Fitting a nanobody to a receiver box response regulator

A protein surface that mixes exposed hydrocarbon with charged groups poses two problems at once. A binder must cover the nonpolar side chains closely, and it must compensate each polar group that it removes from water. The target here, a receiver box response regulator from Natrialbaceae, presented such a site: phenylalanine, leucine and valine on a helix, surrounded by aspartates, glutamates and arginines.

The target sequence, which may be one domain of the protein, was: MQVLVAEDDEHINEMLVYRLETAGYDVISFQNGDECWEYLKDTDEPPDALLLDVMMPGMDGFDVLRRLREYDFDPEPAVIIVSGRGLEQDVLTGFDLGVDDYVTKPFSPSEVVARLRRILQ

The starting binder, a nanobody of 124 residues, was: QVQLVESGGGLVQPGGSLRLSCAASGFKFNKHAMNWVRQPPGKGLEWVSAIARRGITTYYADSVEGRFTIIRDNDKKMVYLQMTSLKTEDTAVYYCARVTVLSYFSGTALFDPEGQGTQVTVSS

The predicted pose of the binder on its target:
Amino acid sequence: MQVLVAEDDEHINEMLVYRLETAGYDVISFQNGDECWEYLKDTDEPPDALLLDVMMPGMDGFDVLRRLREYDFDPEPAVIIVSGRGLEQDVLTGFDLGVDDYVTKPFSPSEVVARLRRILQ
Amino acid sequence: QVQLVESGGGLVQPGGSLRLSCAASGFKFNKHAMNWVRQPPGKGLEWVSAIARRGITTYYADSVEGRFTIIRDNDKKMVYLQMTSLKTEDTAVYYCARVTVLSYFSGTALFDPEGQGTQVTVSS
């Protein structure tokens, strides 16, 4: 299974990639939403899941999610939003845009792996 | 034509339980998160619970967390709200909705009920 990570913080990004690879996933990562979206548009094989940070320079995680769902991949990738924005309205915006899970920072890498396994099983 | 039909409301005593149902039609149900919202007597709408499109992840208002459970069945196009430990403060008309999101850009809560709702009355 392939997982895409989009996270602008280099330390968090590297930590997530390491833990997901150790859990047996193939990982591709980006530090901004524009590069993430260009990859998704061009790929013949979309990832099985995405971990998207909301707050990124340029295209934010909500914009990537909106475009991904409008692009209507078949099968559709699962999406987990990972964000420091935990306000009720932010979570509900994610749900409205079609997120499968919303995880607020701070989080443990083990929690993210467990949530991903629940969604992909 | 989008339709959301709520049912299962009634009169219960404090501490009681009810299960609300919402039958959906006229849209691709499995593409949408679903919500329960409620309108207490003489008050505006308040958000109660949400469930993500795949039905795995749920989110609750603080006032109901631990007492209410949202469930969906995408094959039957149904949403449920299992309510337990009901309080008089839970008295309201309950609606299911596809969208209850405050505008991401404006911060204004916008919600128009699409169905009739179902009355829940918690009274001694």

All structures and binding effects described here were computed, and none was measured. Residues are numbered sequentially along each chain, without an antibody numbering scheme. Each variant was compared with its parent sequence, the best design up to that point.

In the starting model, binder residues Ala33, Ala50, Ala52, Thr57 and Tyr59 gathered around the target's helical Phe95. The binder's Lys31, Arg53 and Arg54 formed salt bridges with target loop residues Asp72, Glu76 and Asp100, respectively. The third binding loop, CDR3, reached the target's Phe62, Gln89 and Thr93.

Next to the parent sequence, the A52L variant was predicted to bind far worse. Ala52, in the binder's CDR2, had rested against target Phe95 and Asp100, and with leucine there the binder could not be placed reliably. Leucine adds three carbons, so a lack of room was a plausible cause. The mutation was discarded.

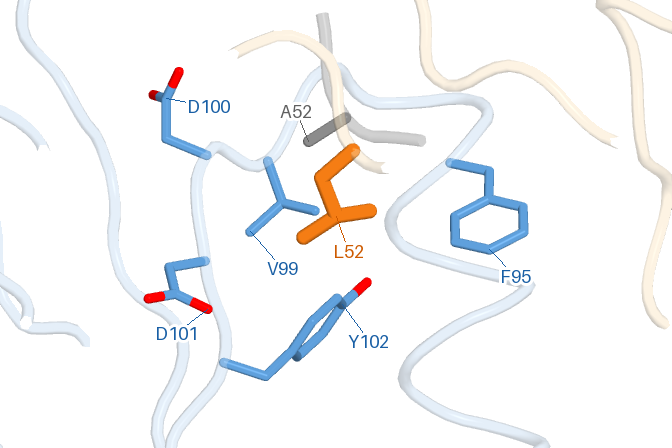
A52L is shown near target Phe95 and Asp100, with the old side chain gray, the new one orange and target residues blue. Each close-up shows one of several predicted models, with close polar atoms joined by dashes; the discussion ignores those that don't recur across predictions.

The model indicated that R53N with T57E greatly weakened the interface, and the pair was dropped. Binder Arg53 had paired with target Glu76, while binder Thr57 had touched target Phe95 and Asp101 and hydrogen-bonded to the backbone of Asp100. No dependable complex emerged. Losing a salt bridge and placing a carboxylate beside two aspartates could each have been costly.

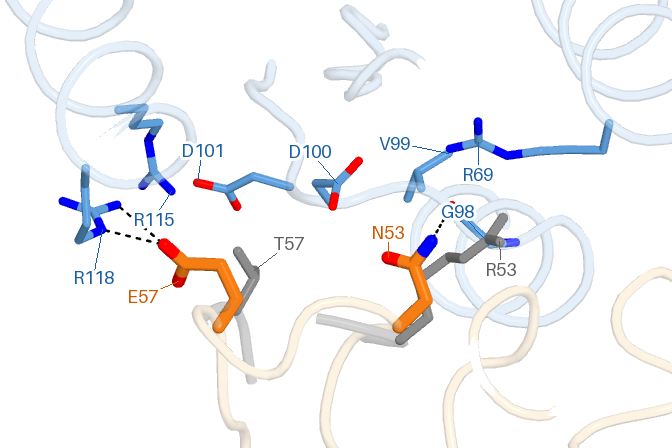
R53N and T57E are shown with target Arg69, Gly98, Asp100 and Asp101.

With I56D and R98Y, the binder was predicted to hold the target far less firmly. Its Ile56 had lain against target Arg118 and Ile119, whereas its Arg98, at the base of CDR3, had only grazed target Asp96. The new binding geometry was uncertain. Aspartate might have paired with the target arginine, but it is a poor substitute for a nonpolar contact. The effects of the two mutations could not be separated, and neither was kept.

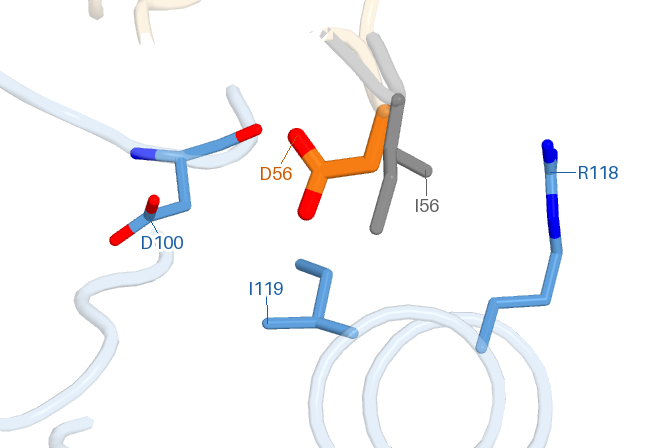
I56D is shown near target Asp100, Arg118 and Ile119, with the variant laid onto the parent's pose.

In short, the prediction for A33V was far worse. The methyl group of Ala33, in the binder's CDR1, had touched target Phe95, and the valine variant found no convincing position on the target. That so modest an enlargement fared so badly suggested a close fit around the ring. Alanine stayed.

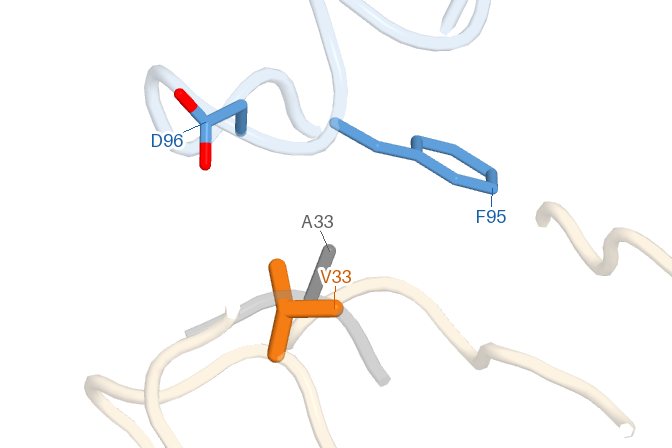
A33V is shown beside target Phe95 and Asp96.

Predicted affinity for A50L with A52I showed a steep decline from the parent sequence. Both binder alanines had contacted target Phe95, and the variant gave no trustworthy complex. Crowding again seemed likely, although position 50 was not tested alone. Both alanines were retained.

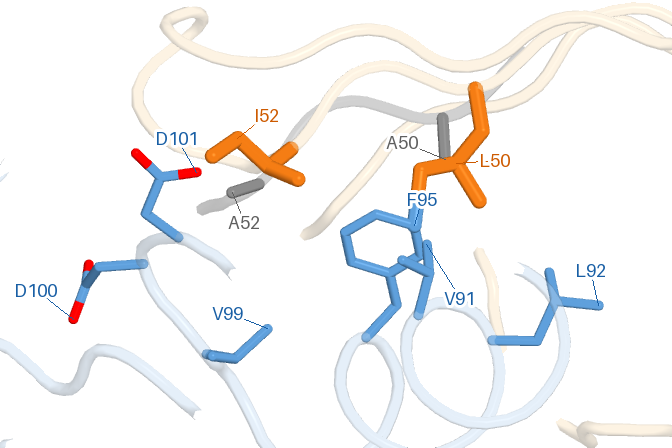
A50L and A52I are shown with target Val91, Leu92, Phe95 and Asp100.

Compared with the parent sequence, the N35E variant was predicted to bind worse and was set aside. Binder Asn35 had made only glancing contact with target Leu92. The glutamate's contacts could not be established, but burying a charge near a leucine would be expected to cost hydration without supplying a partner.

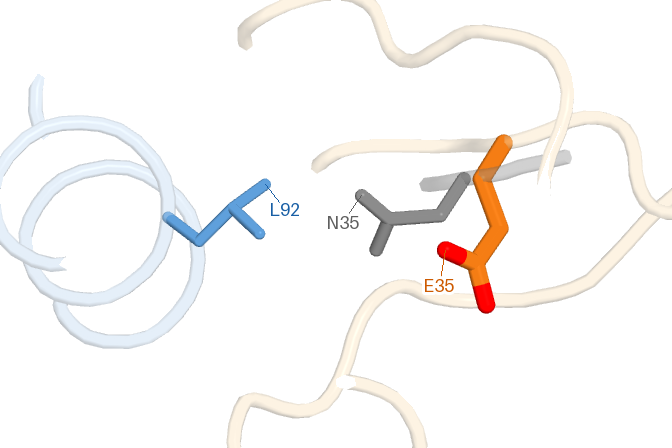
N35E is shown near target Leu92.

According to the model, A52Y severely weakened the interface. Tyrosine could in principle have stacked on target Phe95, which the binder's alanine had touched, yet no well-defined complex resulted. Leucine, isoleucine and tyrosine at position 52 had now all appeared in rejected variants, consistent with a space too small for them.

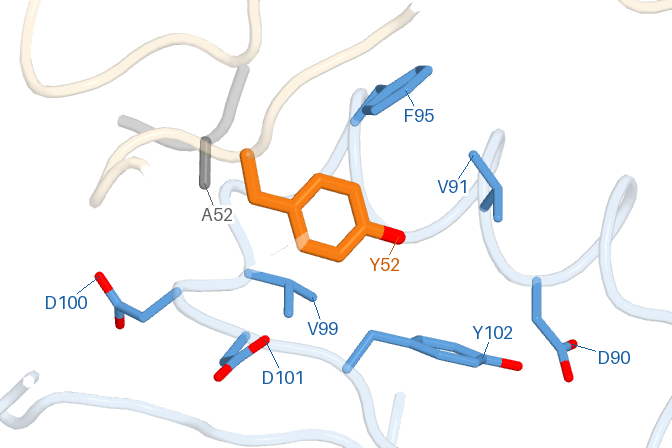
A52Y is shown among target Val91, Phe95, Asp100 and Tyr102.

With F105S and A109I, the binder was predicted to hold the target more firmly. Neither of these CDR3 positions made a persistent contact with the target before or after the change, so the contacts did not explain the gain. Both mutations were carried forward into a new parent sequence.

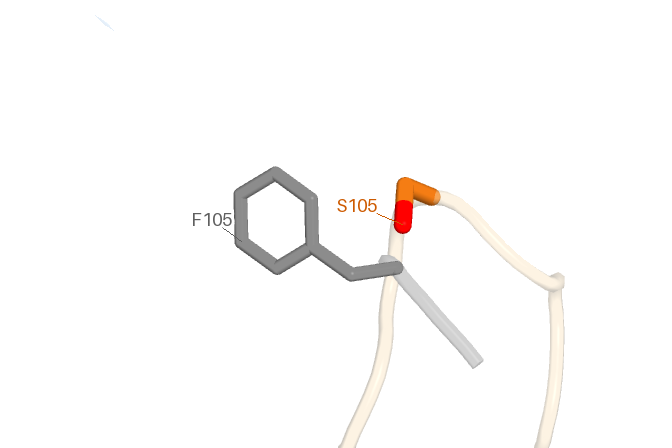
F105S is shown with no target residue close enough to be drawn.

Put briefly, the prediction for R53Y with Y59N was far worse, and the binder's placement was unresolved. The pair removed both the salt bridge from binder Arg53 to target Glu76 and the ring of binder Tyr59, which had covered target Glu88, Val91, Leu92 and Phe95. Asparagine was probably too small and polar to replace that ring, though either mutation could have been responsible. The parent sequence stood.

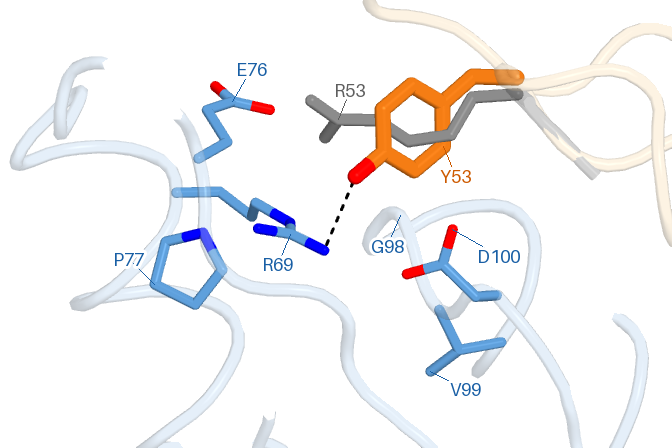
R53Y is shown with target Arg69, Glu76, Gly98 and Asp100.

Computed affinity for R53T with G107V fell far below that of the parent sequence, and both mutations were discarded. Threonine lacks the reach and charge that had let binder Arg53 lie along target Arg69 and Gly98 and pair with Glu76. Binder Gly107 had no lasting target contact, although valine could have restricted the loop's shape. Without a reliable complex, the cause remained open.

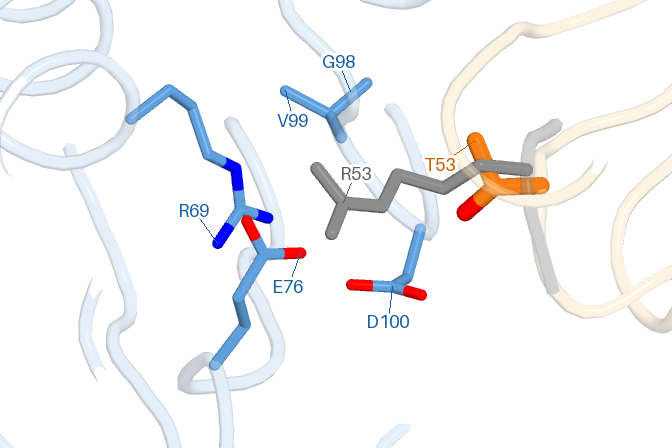
R53T is shown near target Arg69, Glu76 and Gly98.

Next to the parent sequence, the R54F variant was predicted to bind far worse. Binder Arg54 had touched target Ala78 and formed a salt bridge with Asp100. Phenylalanine offers a carboxylate neither charge nor a hydrogen bond donor, which may explain why no clear binding arrangement was found. Arginine was kept.

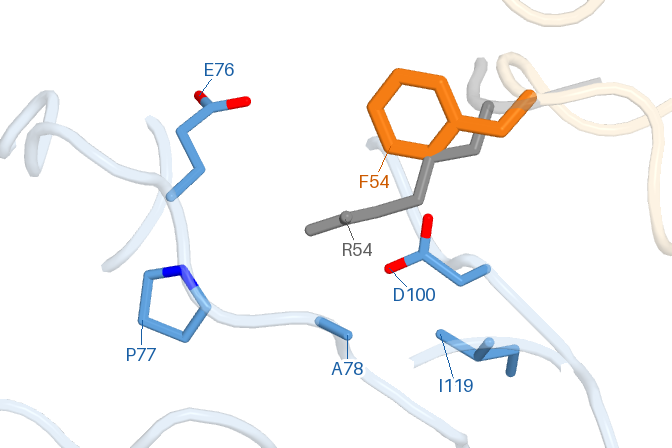
R54F is shown with target Glu76, Ala78 and Asp100.

The model indicated that R53W strengthened the interface. Binder Arg53 had paired with target Glu76, but had also sat near the like charge of target Arg69. Tryptophan lay against Arg69, Glu76 and Gly98 of the target, and the residue hydrogen-bonded to Asp100 and the Gly98 backbone. Elsewhere, binder Val101 gained contact with target Asp96, and binder Arg54 bonded to the backbone of target Pro77 while itself coming close to Arg69. A broad, uncharged ring with a hydrogen bond donor apparently repaid the lost salt bridge. Asparagine, tyrosine and threonine had also removed the charge, but each had come with a second mutation, so none was a clean comparison. R53W joined the parent sequence.

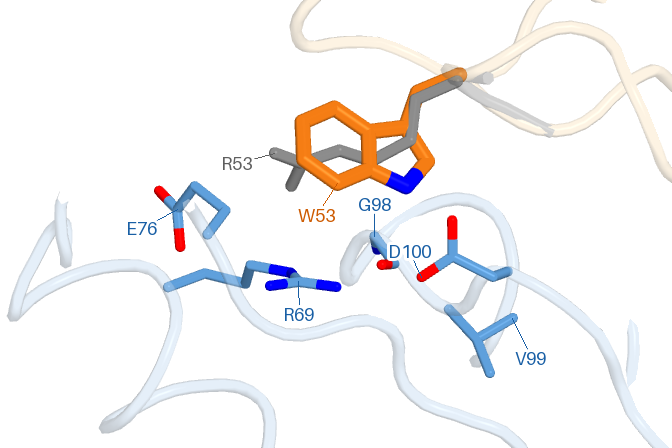
R53W is shown with target Arg69, Glu76, Gly98 and Asp100.

With G107S, the binder's modelled hold on the target grew firmer. In the current parent, Gly107 only brushed target Arg85, Gln89, Asp90 and Thr93. Serine hydrogen-bonded to Arg85, Asp90 and Thr93 and fitted against Gln89 and Asp90. A hydroxyl can both donate and accept hydrogen bonds, which probably suited this patch of mixed charge. The mutation was retained.

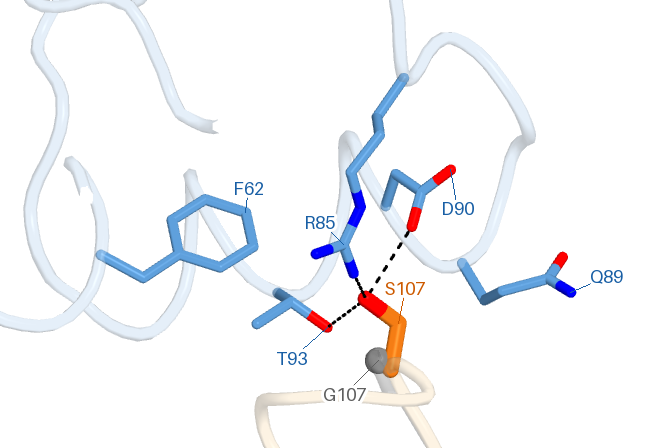
G107S is shown with target Arg85, Gln89, Asp90 and Thr93.

In a word, the prediction for S105Y with S107T was worse. The backbone of binder Ser105 had by now formed a hydrogen bond to target Arg85, whereas tyrosine merely skimmed that residue and target Asp60. Binder Thr107 kept a hydroxyl but lost the serine's hydrogen bonds, scarcely reaching target Gln89. Added bulk at either position may have displaced the loop, and both serines stayed.

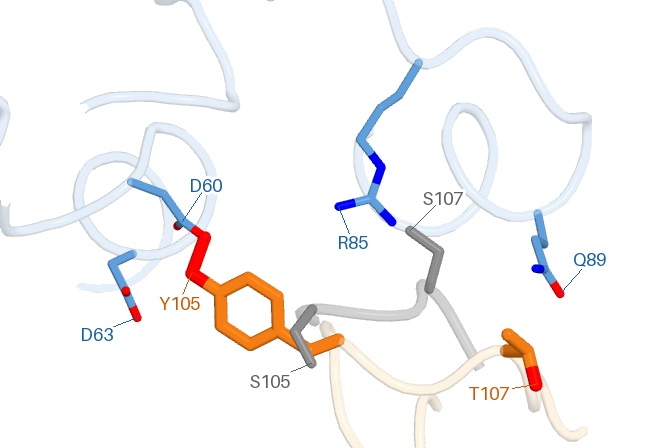
S105Y and S107T are shown near target Asp60, Arg85 and Gln89, with the parent laid onto the variant's pose.

Predicted affinity for V101H with L110R improved on the parent sequence. Binder Val101 had rested against target Thr93 and Asp96, and histidine preserved those contacts while adding hydrogen bonds to both. Binder position 110 had no consistent target contact as leucine or arginine. Histidine thus offered the more visible explanation, but it was not tested alone, and both mutations were kept.

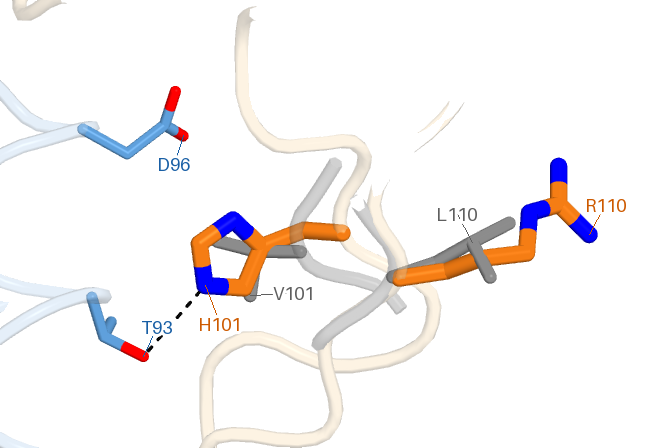
V101H and L110R are shown with target Thr93 and Asp96.

The best design combined R53W, V101H, F105S, G107S, A109I and L110R, and was predicted to bind far better than the starting nanobody, through a confidently modelled interface.

Its sequence was: QVQLVESGGGLVQPGGSLRLSCAASGFKFNKHAMNWVRQPPGKGLEWVSAIAWRGITTYYADSVEGRFTIIRDNDKKMVYLQMTSLKTEDTAVYYCARVTHLSYSSSTIRFDPEGQGTQVTVSS

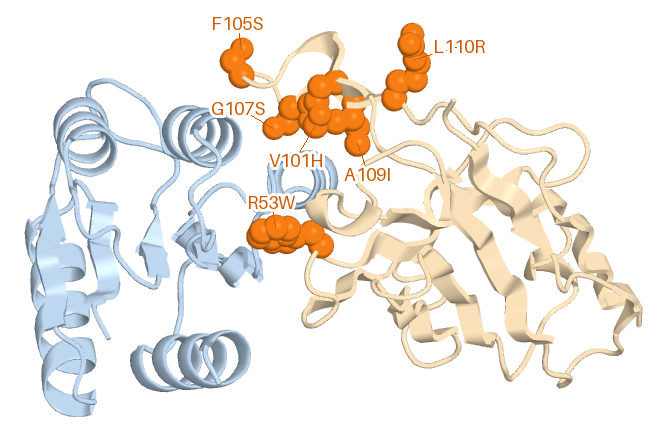
The whole final complex is shown with the target pale blue, the binder pale orange and the side chains that differ from the start as orange spheres.

The predictions favored a binder that left room for target Phe95, with alanines at binder positions 33, 50 and 52 and Tyr59 alongside. The binder's Trp47, Tyr59, Ile109 and Phe111 supplied nonpolar cover for target Leu92. In CDR2, the favored residues were tryptophan at 53, arginine at 54 to pair with target Asp100, and the original Ile56 and Thr57. In CDR3, they were serine at 107, facing target Arg85, Asp90 and Thr93, and, less certainly, histidine at 101, facing target Thr93 and Asp96. The predictions argued against enlarging the alanines, replacing binder Arg54 with a nonpolar ring, or placing an acid at binder position 35. On the weaker evidence of paired mutations, they also disfavored acids at 56 and 57, loss of the ring at 59, and side chains bulkier than serine at 105 and 107.